Biochemist: This site on a bacterial DUF3143 domain-containing protein mixes greasy side chains with charges and exposed backbone. How does a 93-residue minibinder cover the former while accommodating the latter?

The target is: MSILPADTPLYNHPLPQIEQWLKDQGCQQDETQRHCWRVQRPDWQAELWLDTEQIVVRYREAGDNQQDIQRSFKYSLSREDIEQAVFSGP

The starting binder is: SEYRRLVESVKDPEIRRLLLQEDVIVAIAESEGGSPIQIRLKMEMLAHIAREFLKNPSPENRELLKAHAEAFLEYPKLRKKFREFIDYVERLQ

This is the structural model for those sequences.
Amino acid sequence: MSILPADTPLYNHPLPQIEQWLKDQGCQQDETQRHCWRVQRPDWQAELWLDTEQIVVRYREAGDNQQDIQRSFKYSLSREDIEQAVFSGP
Amino acid sequence: SEYRRLVESVKDPEIRRLLLQEDVIVAIAESEGGSPIQIRLKMEMLAHIAREFLKNPSPENRELLKAHAEAFLEYPKLRKKFREFIDYVERLQ
């Protein structure tokens, strides 16, 4: 199956395509918790959790007093919207 | 649960019957090294696409449904079940 258009809902993408997309974004899959992904950028880092009903993103030490910032996204959002919301950083 | 409500909205009895076997499918895939949370996510995505295909049975939505089912073929003990499901989807009018 070829890569689906970025403007389609994320749940249209089979999980292997979502995983390849995360790898292309520089994310690394956790070796034991396979639904957990991590990304390190020059000025931020985050965990992405592909839960059954939503994606949960935790930006480590990104808030006031170095607290974590957490955001959640429904799989009904397009891949491009999630990409822009998540990978633009906290 | 969101999954149960989604499955109840699926009108095709054969597709619904597969989706109702989620716990069994998870257990089989887990016995072969699969992550239960990932398998449940695959099942939820399959259910979403199944509902969309039944509302709009375009060639594109048929291929999407088949592609989501193909994500289970990596589990040897699930291959027969999911190949039969893919064949059913191909023939469904």
């Amino acid at each position: 199956m070829s890569i689906l258009p970025a403007d389609t809902p994320l749940y249209n993408h089979p999980l292997p395509q979502i995983e390849q997309w995360l790898k292309d974004q520089g994310c690394q899959q956790d070796e034991t918790q396979r639904h957990c992904w991590r990304v390190q950028r020059p000025d931020w880092q985050a965990e992405l959790w592909l839960d059954t009903e939503q994606i949960v993103v935790r930006y480590r030490e990104a808030g006031d007093n170095q607290q974590d910032i957490q955001r959640s996204f429904k799989y009904s959002l397009s891949r491009e919207d999630i990409e822009q919301a998540v990978f633009s950083g906290p | 649960s969101e999954y149960r409500r989604l499955v109840e909205s699926v009108k095709d009895p054969e597709i619904r019957r597969l989706l109702l076997q989620e716990d069994v499918i998870v257990a089989i895939a887990e016995s072969e090294g699969g992550s239960p949370i990932q398998i449940r996510l695959k099942m939820e995505m399959l259910a979403h696409i199944a509902r969309e295909f039944l509302k709009n049975p375009s060639p594109e939505n048929r291929e999407l449904l088949k592609a989501h089912a193909e994500a289970f073929l990596e589990y040897p003990k699930l291959r027969k079940k999911f190949r039969e499901f893919i064949d059913y989807v191909e023939r469904l009018q």

Structural biologist: We can compare edits to the binder, each against the best design so far, the baseline. All structures and binding outcomes here are computed, not measured.

Biochemist: Take M45T with H48E, in helix 3. Met45 touches the target's Tyr11, Pro14 and Ile18, and the binder's His48 shares that tyrosine. True or false: this variant binds less tightly than the start.

Structural biologist: True, far less tightly, by prediction. No reliable pose emerges. Lost nonpolar coverage may be why, though either edit could be responsible.

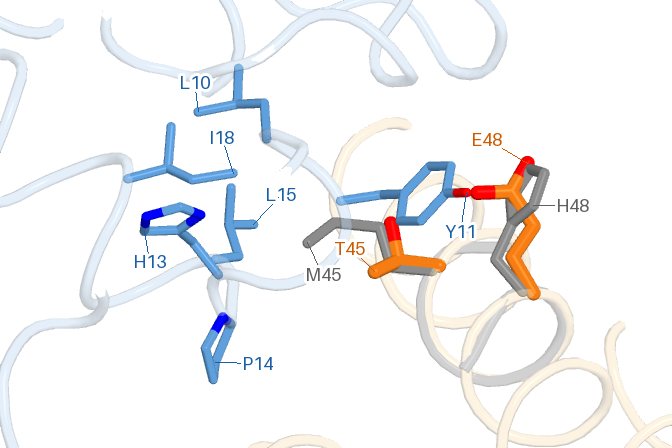
M45T and H48E laid onto the earlier pose, with old side chains gray, new ones orange, and target residues including Tyr11, Pro14 and Ile18 blue. The close-ups each come from a single predicted structure, whose polar contacts are dashed; the text goes by what most predictions agree on, which may be fewer bonds.

Biochemist: Ile49 in helix 3 meets target Tyr11 and Asn12; the binder's Leu64 in helix 4 meets target Leu4 and Asn12. Does I49V with L64P disrupt association?

Structural biologist: No, predicted association improves, making this the baseline. Val49 keeps only Tyr11, Pro64 grazes Asn12, and binder His68 gains a hydrogen bond to the target's His13 backbone. Less bulk may let the helices settle better.

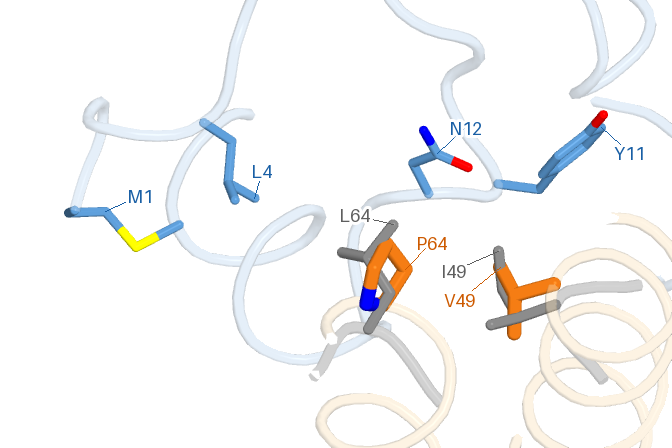
I49V and L64P beside target Leu4, Tyr11 and Asn12.

Biochemist: Say we engineer E44F into helix 3, where Glu44 lies against target Glu53. Gain, loss, or no real change?

Structural biologist: A predicted gain, carried forward. Phe44 rests on target Thr52, Glu53 and Tyr75, and the binder's Tyr3 backbone hydrogen-bonds to Glu53. Either added packing or relief of charge repulsion could explain it.

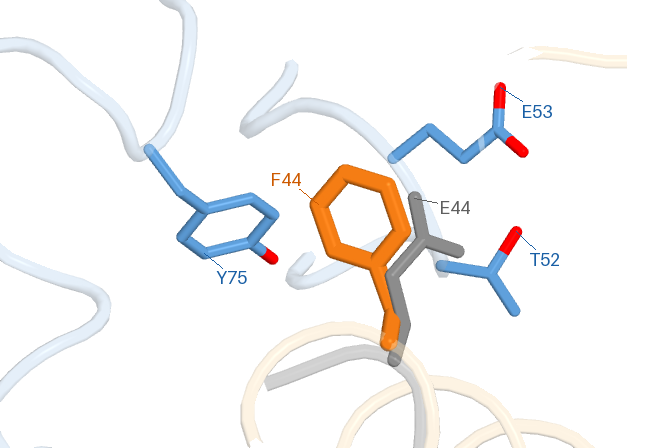
E44F beside target Thr52, Glu53 and Tyr75.

Biochemist: Gln38 in helix 3 touches target Leu15 and hydrogen-bonds to Glu19 and the Arg34 backbone. Binder Met45 now covers target Tyr11, Leu15 and Ile18. Would Q38Y with M45I be a stronger or weaker candidate?

Structural biologist: Much weaker, the predictions suggest, with no trustworthy placement. Tyrosine may not reproduce glutamine's hydrogen bonds, and branched isoleucine may lack methionine's reach, but this step cannot separate them.

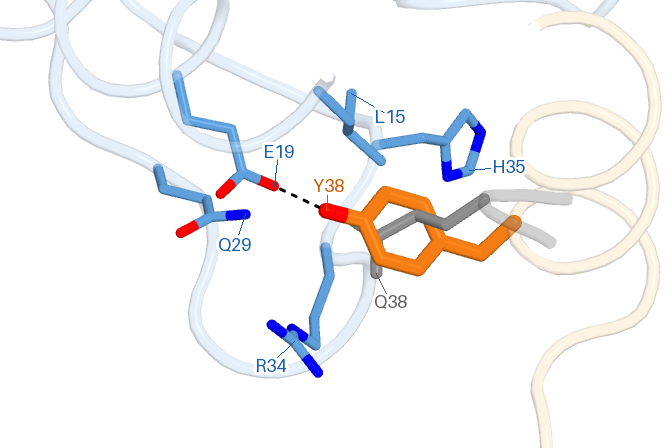
Q38Y beside target Leu15, Glu19 and Arg34.

Biochemist: Glu52 in helix 3 skims target Tyr11, while the binder's Lys80 in helix 5 has no consistent partner. True or false: E52D with K80D binds less tightly than the baseline.

Structural biologist: False; modelled binding is tighter, and both edits stay. Asp52 packs against Tyr11 and hydrogen-bonds to it, while Asp80 remains unengaged. That bond is a plausible cause, although neither edit is tested alone.

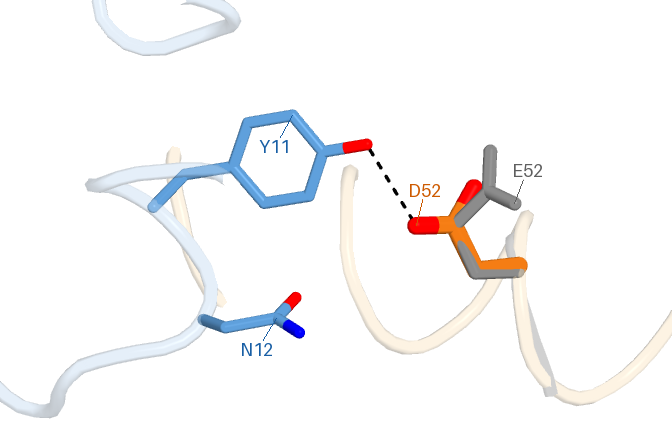
E52D beside target Tyr11 and Asn12.

Biochemist: In helix 1, Glu2 sits near the like-charged target Glu53, to which binder Tyr3 bonds through its backbone. Does E2L with Y3H disrupt association?

Structural biologist: No, predicted association is essentially unaffected, so the baseline stands. Leu2 brushes Glu53 and His3 keeps the bond, which presumably needs no particular side chain.

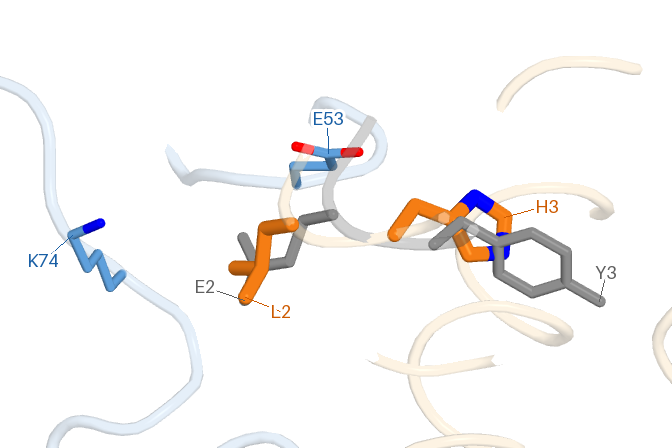
E2L and Y3H beside target Glu53 and Lys74.

Biochemist: Say we restore leucine with P64L, where proline hardly reaches target Asn12. Gain, loss, or no real change?

Structural biologist: No real change is predicted, and Pro64 stays. Leucine regains target Leu4 and Asn12, while binder His68 loses its bond to His13. This hints that I49V drives the earlier gain.

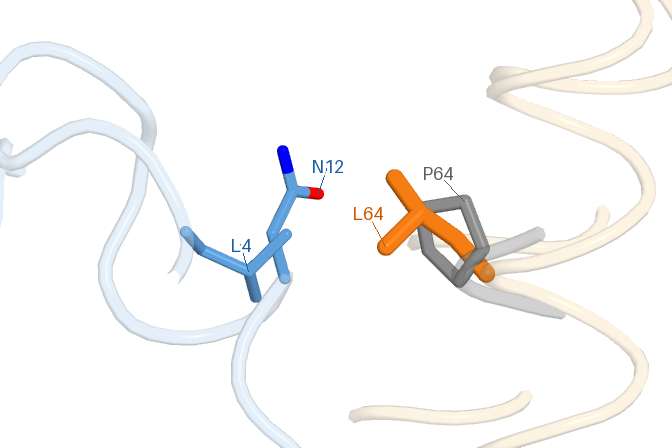
P64L beside target Leu4 and Asn12.

Biochemist: Lys42 in helix 3 leans on target Leu15, and the binder's Ala67 in helix 4 on target Pro14. Would K42E with A67D be stronger or weaker?

Structural biologist: Neither; it is modelled as equivalent and is not kept. Both contacts persist, Glu42 bonds to the Leu15 backbone, and binder Glu2 forms a salt bridge with target Lys74. Binder His68 lets go of His13, perhaps offsetting those additions.

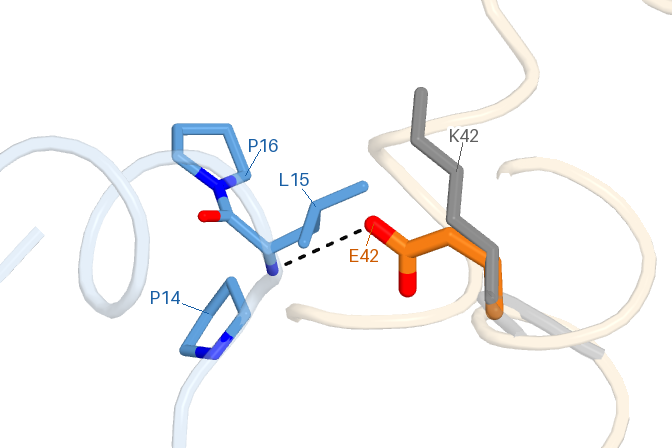
K42E beside target Pro14, Leu15 and Pro16.

Biochemist: F44Y alters the ring on target Thr52, Glu53 and Tyr75, and D52H replaces the aspartate bonded to target Tyr11. True or false: together they bind less tightly.

Structural biologist: True, predicted binding weakens. Tyr44 loses target Thr52, and binder His52 makes no lasting contact. The missing Tyr11 bond may matter, but so may the added hydroxyl.

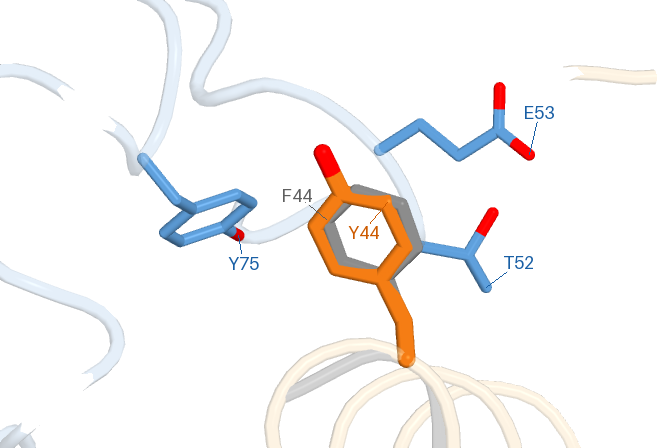
F44Y beside target Thr52, Glu53 and Tyr75.

Biochemist: Does V49Q with P64L disrupt association? Val49 rests on target Tyr11, and the binder's Pro64 just reaches target Asn12.

Structural biologist: Yes, computed association suffers. Gln49 trades Tyr11 packing for a hydrogen bond to Asn12, and Leu64 touches target Leu4. Since P64L alone is neutral, glutamine is the likely cause: a new hydrogen bond need not repay lost nonpolar contact and the cost of shedding water.

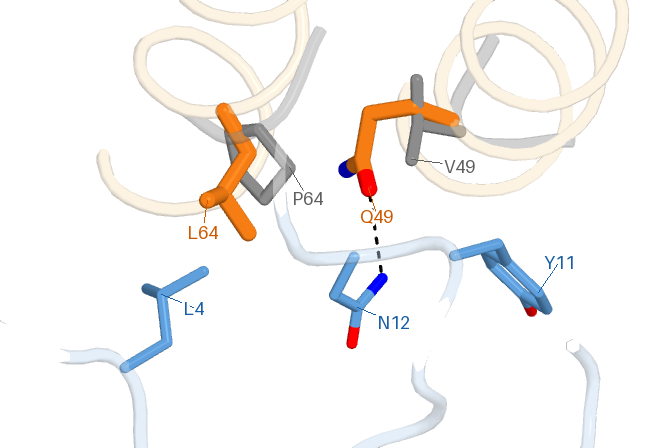
V49Q and P64L beside target Leu4, Tyr11 and Asn12.

Biochemist: Say we put R40H and K42L into helix 3, where the old residues touch target Thr52 and Leu15 respectively. Gain, loss, or no real change?

Structural biologist: No real change in predicted binding, so the baseline holds. His40 and Leu42 keep the same partners, suggesting that these contacts don't require positive charge.

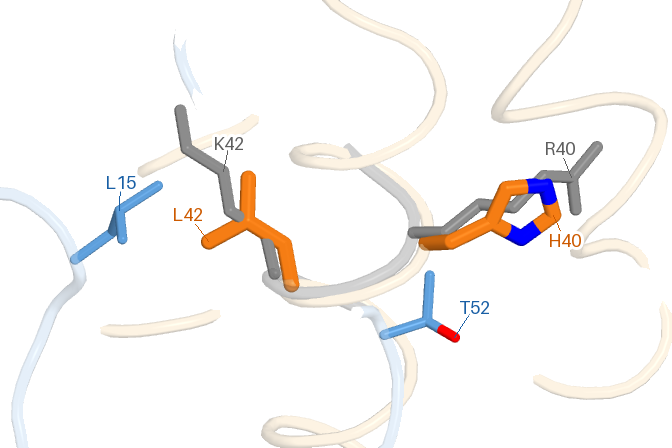
R40H and K42L beside target Thr52 and Leu15.

Biochemist: Would F44Y with V49F be stronger or weaker? Phe44 spans target Thr52, Glu53 and Tyr75, while binder Val49 contacts target Tyr11.

Structural biologist: Far weaker, by prediction. Tyr44 again loses Thr52, Phe49 meets target Asn12 instead of Tyr11, and binder Tyr3 loses its backbone bond. A bulky ring at 49 may shift the whole interface, though the edits' shares are unresolved.

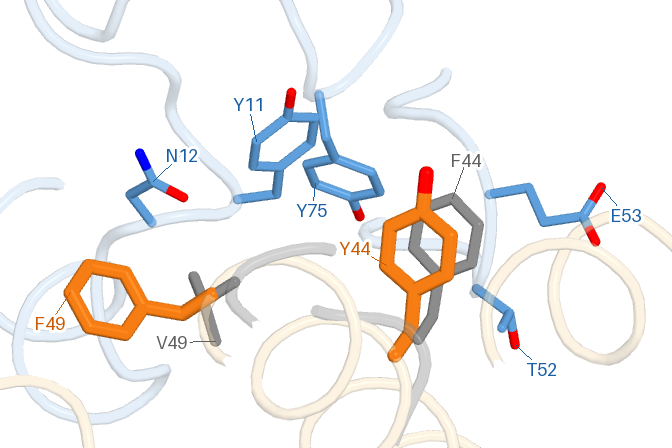
F44Y and V49F beside target Tyr11, Asn12, Thr52, Glu53 and Tyr75.

Biochemist: F44N alone takes the ring away from target Thr52, Glu53 and Tyr75. True or false: it binds less tightly.

Structural biologist: False; predicted binding is roughly equal, and Phe44 stays. Asn44 touches Thr52 and hydrogen-bonds to its backbone. Either that compensates, or the ring contributes little.

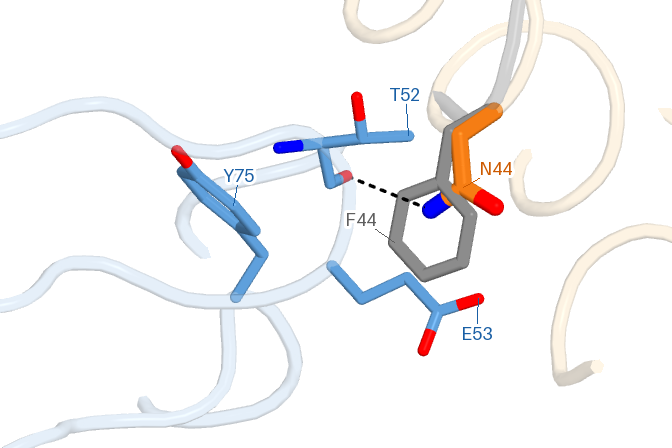
F44N beside target Thr52, Glu53 and Tyr75.

Biochemist: His68 in helix 4 bonds to the target's Tyr11 and His13 backbones and nestles against Asn12, His13 and Pro14. Binder Glu2 lies near target Glu53. Does E2N with H68R disrupt association?

Structural biologist: Yes, severely, in the predictions. Asn2 bonds to Glu53, Arg68 bonds to the Tyr11 and Asn12 backbones, and binder Met45 loses target Leu15 and Ile18. Position 2 tolerates leucine, so I suspect the long arginine displaces the neighbouring packing.

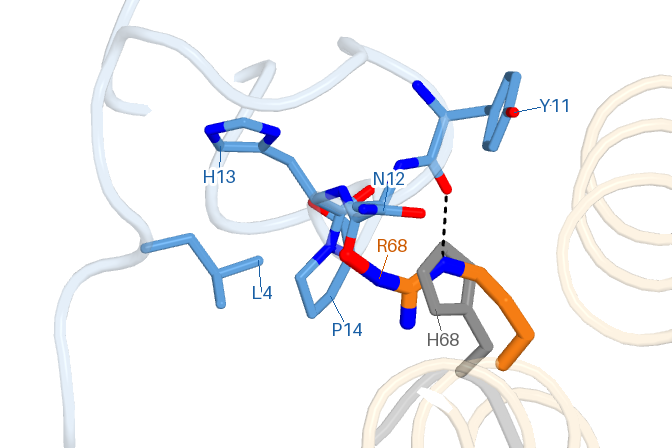
H68R beside target Tyr11, Asn12, His13 and Pro14.

Biochemist: Say we engineer F44T, putting threonine where the ring meets target Thr52, Glu53 and Tyr75. Gain, loss, or no real change?

Structural biologist: No real change is computed, and the baseline remains. Thr44 scarcely reaches Thr52. With both asparagine and threonine matching phenylalanine, E44F probably helps mainly by removing a negative charge beside Glu53.

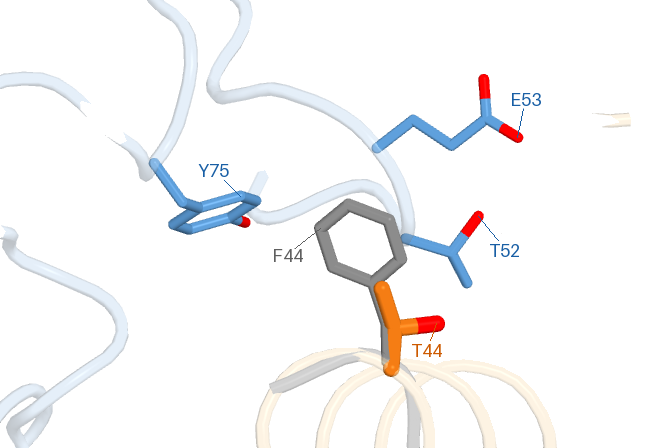
F44T beside target Thr52, Glu53 and Tyr75.

Biochemist: Would R40Y with H68F be stronger or weaker? Arg40 touches target Thr52, and binder His68 holds the target backbone at Tyr11 and His13.

Structural biologist: Much weaker, as modelled, with no dependable pose to inspect. Phenylalanine cannot make histidine's side-chain hydrogen bonds, which may explain it, though Tyr40 could contribute.

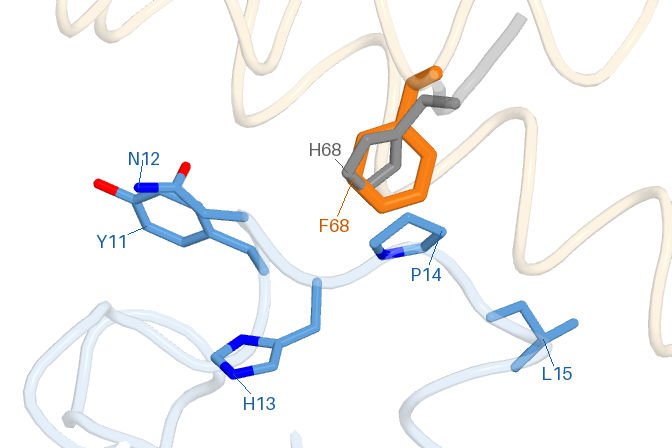
H68F beside target Tyr11, Asn12, His13 and Pro14.

Biochemist: The binder's Tyr3 backbone bonds to target Glu53, and binder Ala67 touches target Pro14. True or false: Y3H with A67W binds less tightly.

Structural biologist: False; expected binding is about equal, and neither edit is kept. His3 retains the bond, and Trp67 reaches target Leu4 as well as Pro14. The contacts don't explain why that extra packing earns nothing.

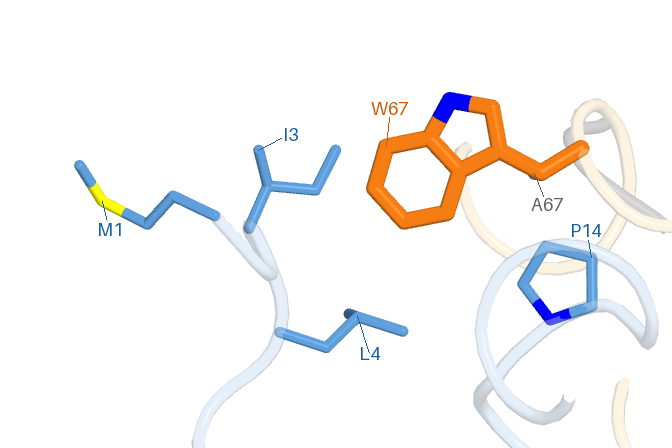
A67W beside target Met1, Ile3, Leu4 and Pro14.

Biochemist: Which design ranks best overall?

Structural biologist: The one carrying E44F, I49V, E52D, L64P and K80D. Its predicted binding is far better than the start's, and its interface is modelled with confidence.

Its sequence is: SEYRRLVESVKDPEIRRLLLQEDVIVAIAESEGGSPIQIRLKMFMLAHVARDFLKNPSPENREPLKAHAEAFLEYPKLRDKFREFIDYVERLQ

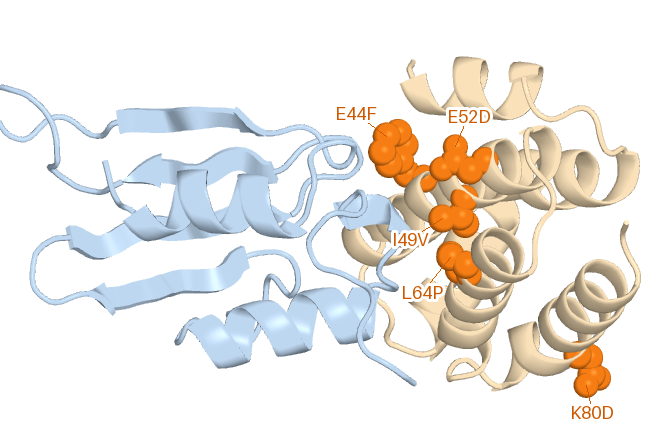
The final complex, with the target pale blue, the binder pale orange, and side chains that differ from the start as orange spheres.

Biochemist: So what does this target want from a binder?

Structural biologist: The predictions favor nonpolar packing bordered by well-placed hydrogen bonds from helices 3 and 4. On the binder, that means flexible Met45 over the target's hydrophobic patch, with His48, a small nonpolar Val49 and hydrogen-bonding Asp52 around target Tyr11. Binder Gln38 supplies polar partners for target Glu19 and the Arg34 backbone, and binder His68 does so for the Tyr11 and His13 backbones. Most of these assignments rest on paired edits, so they remain inferences.

Binder position 44 favors an uncharged residue, with phenylalanine, asparagine and threonine faring alike; tyrosine appears only in losing pairs. Positions 2, 3, 40, 42, 64 and 67 tolerate at least some change. The predictions argue against an acid at 44, a polar or bulky residue at 49, a shorter branched one at 45, and giving up the hydrogen-bonding geometry at 38 or 68.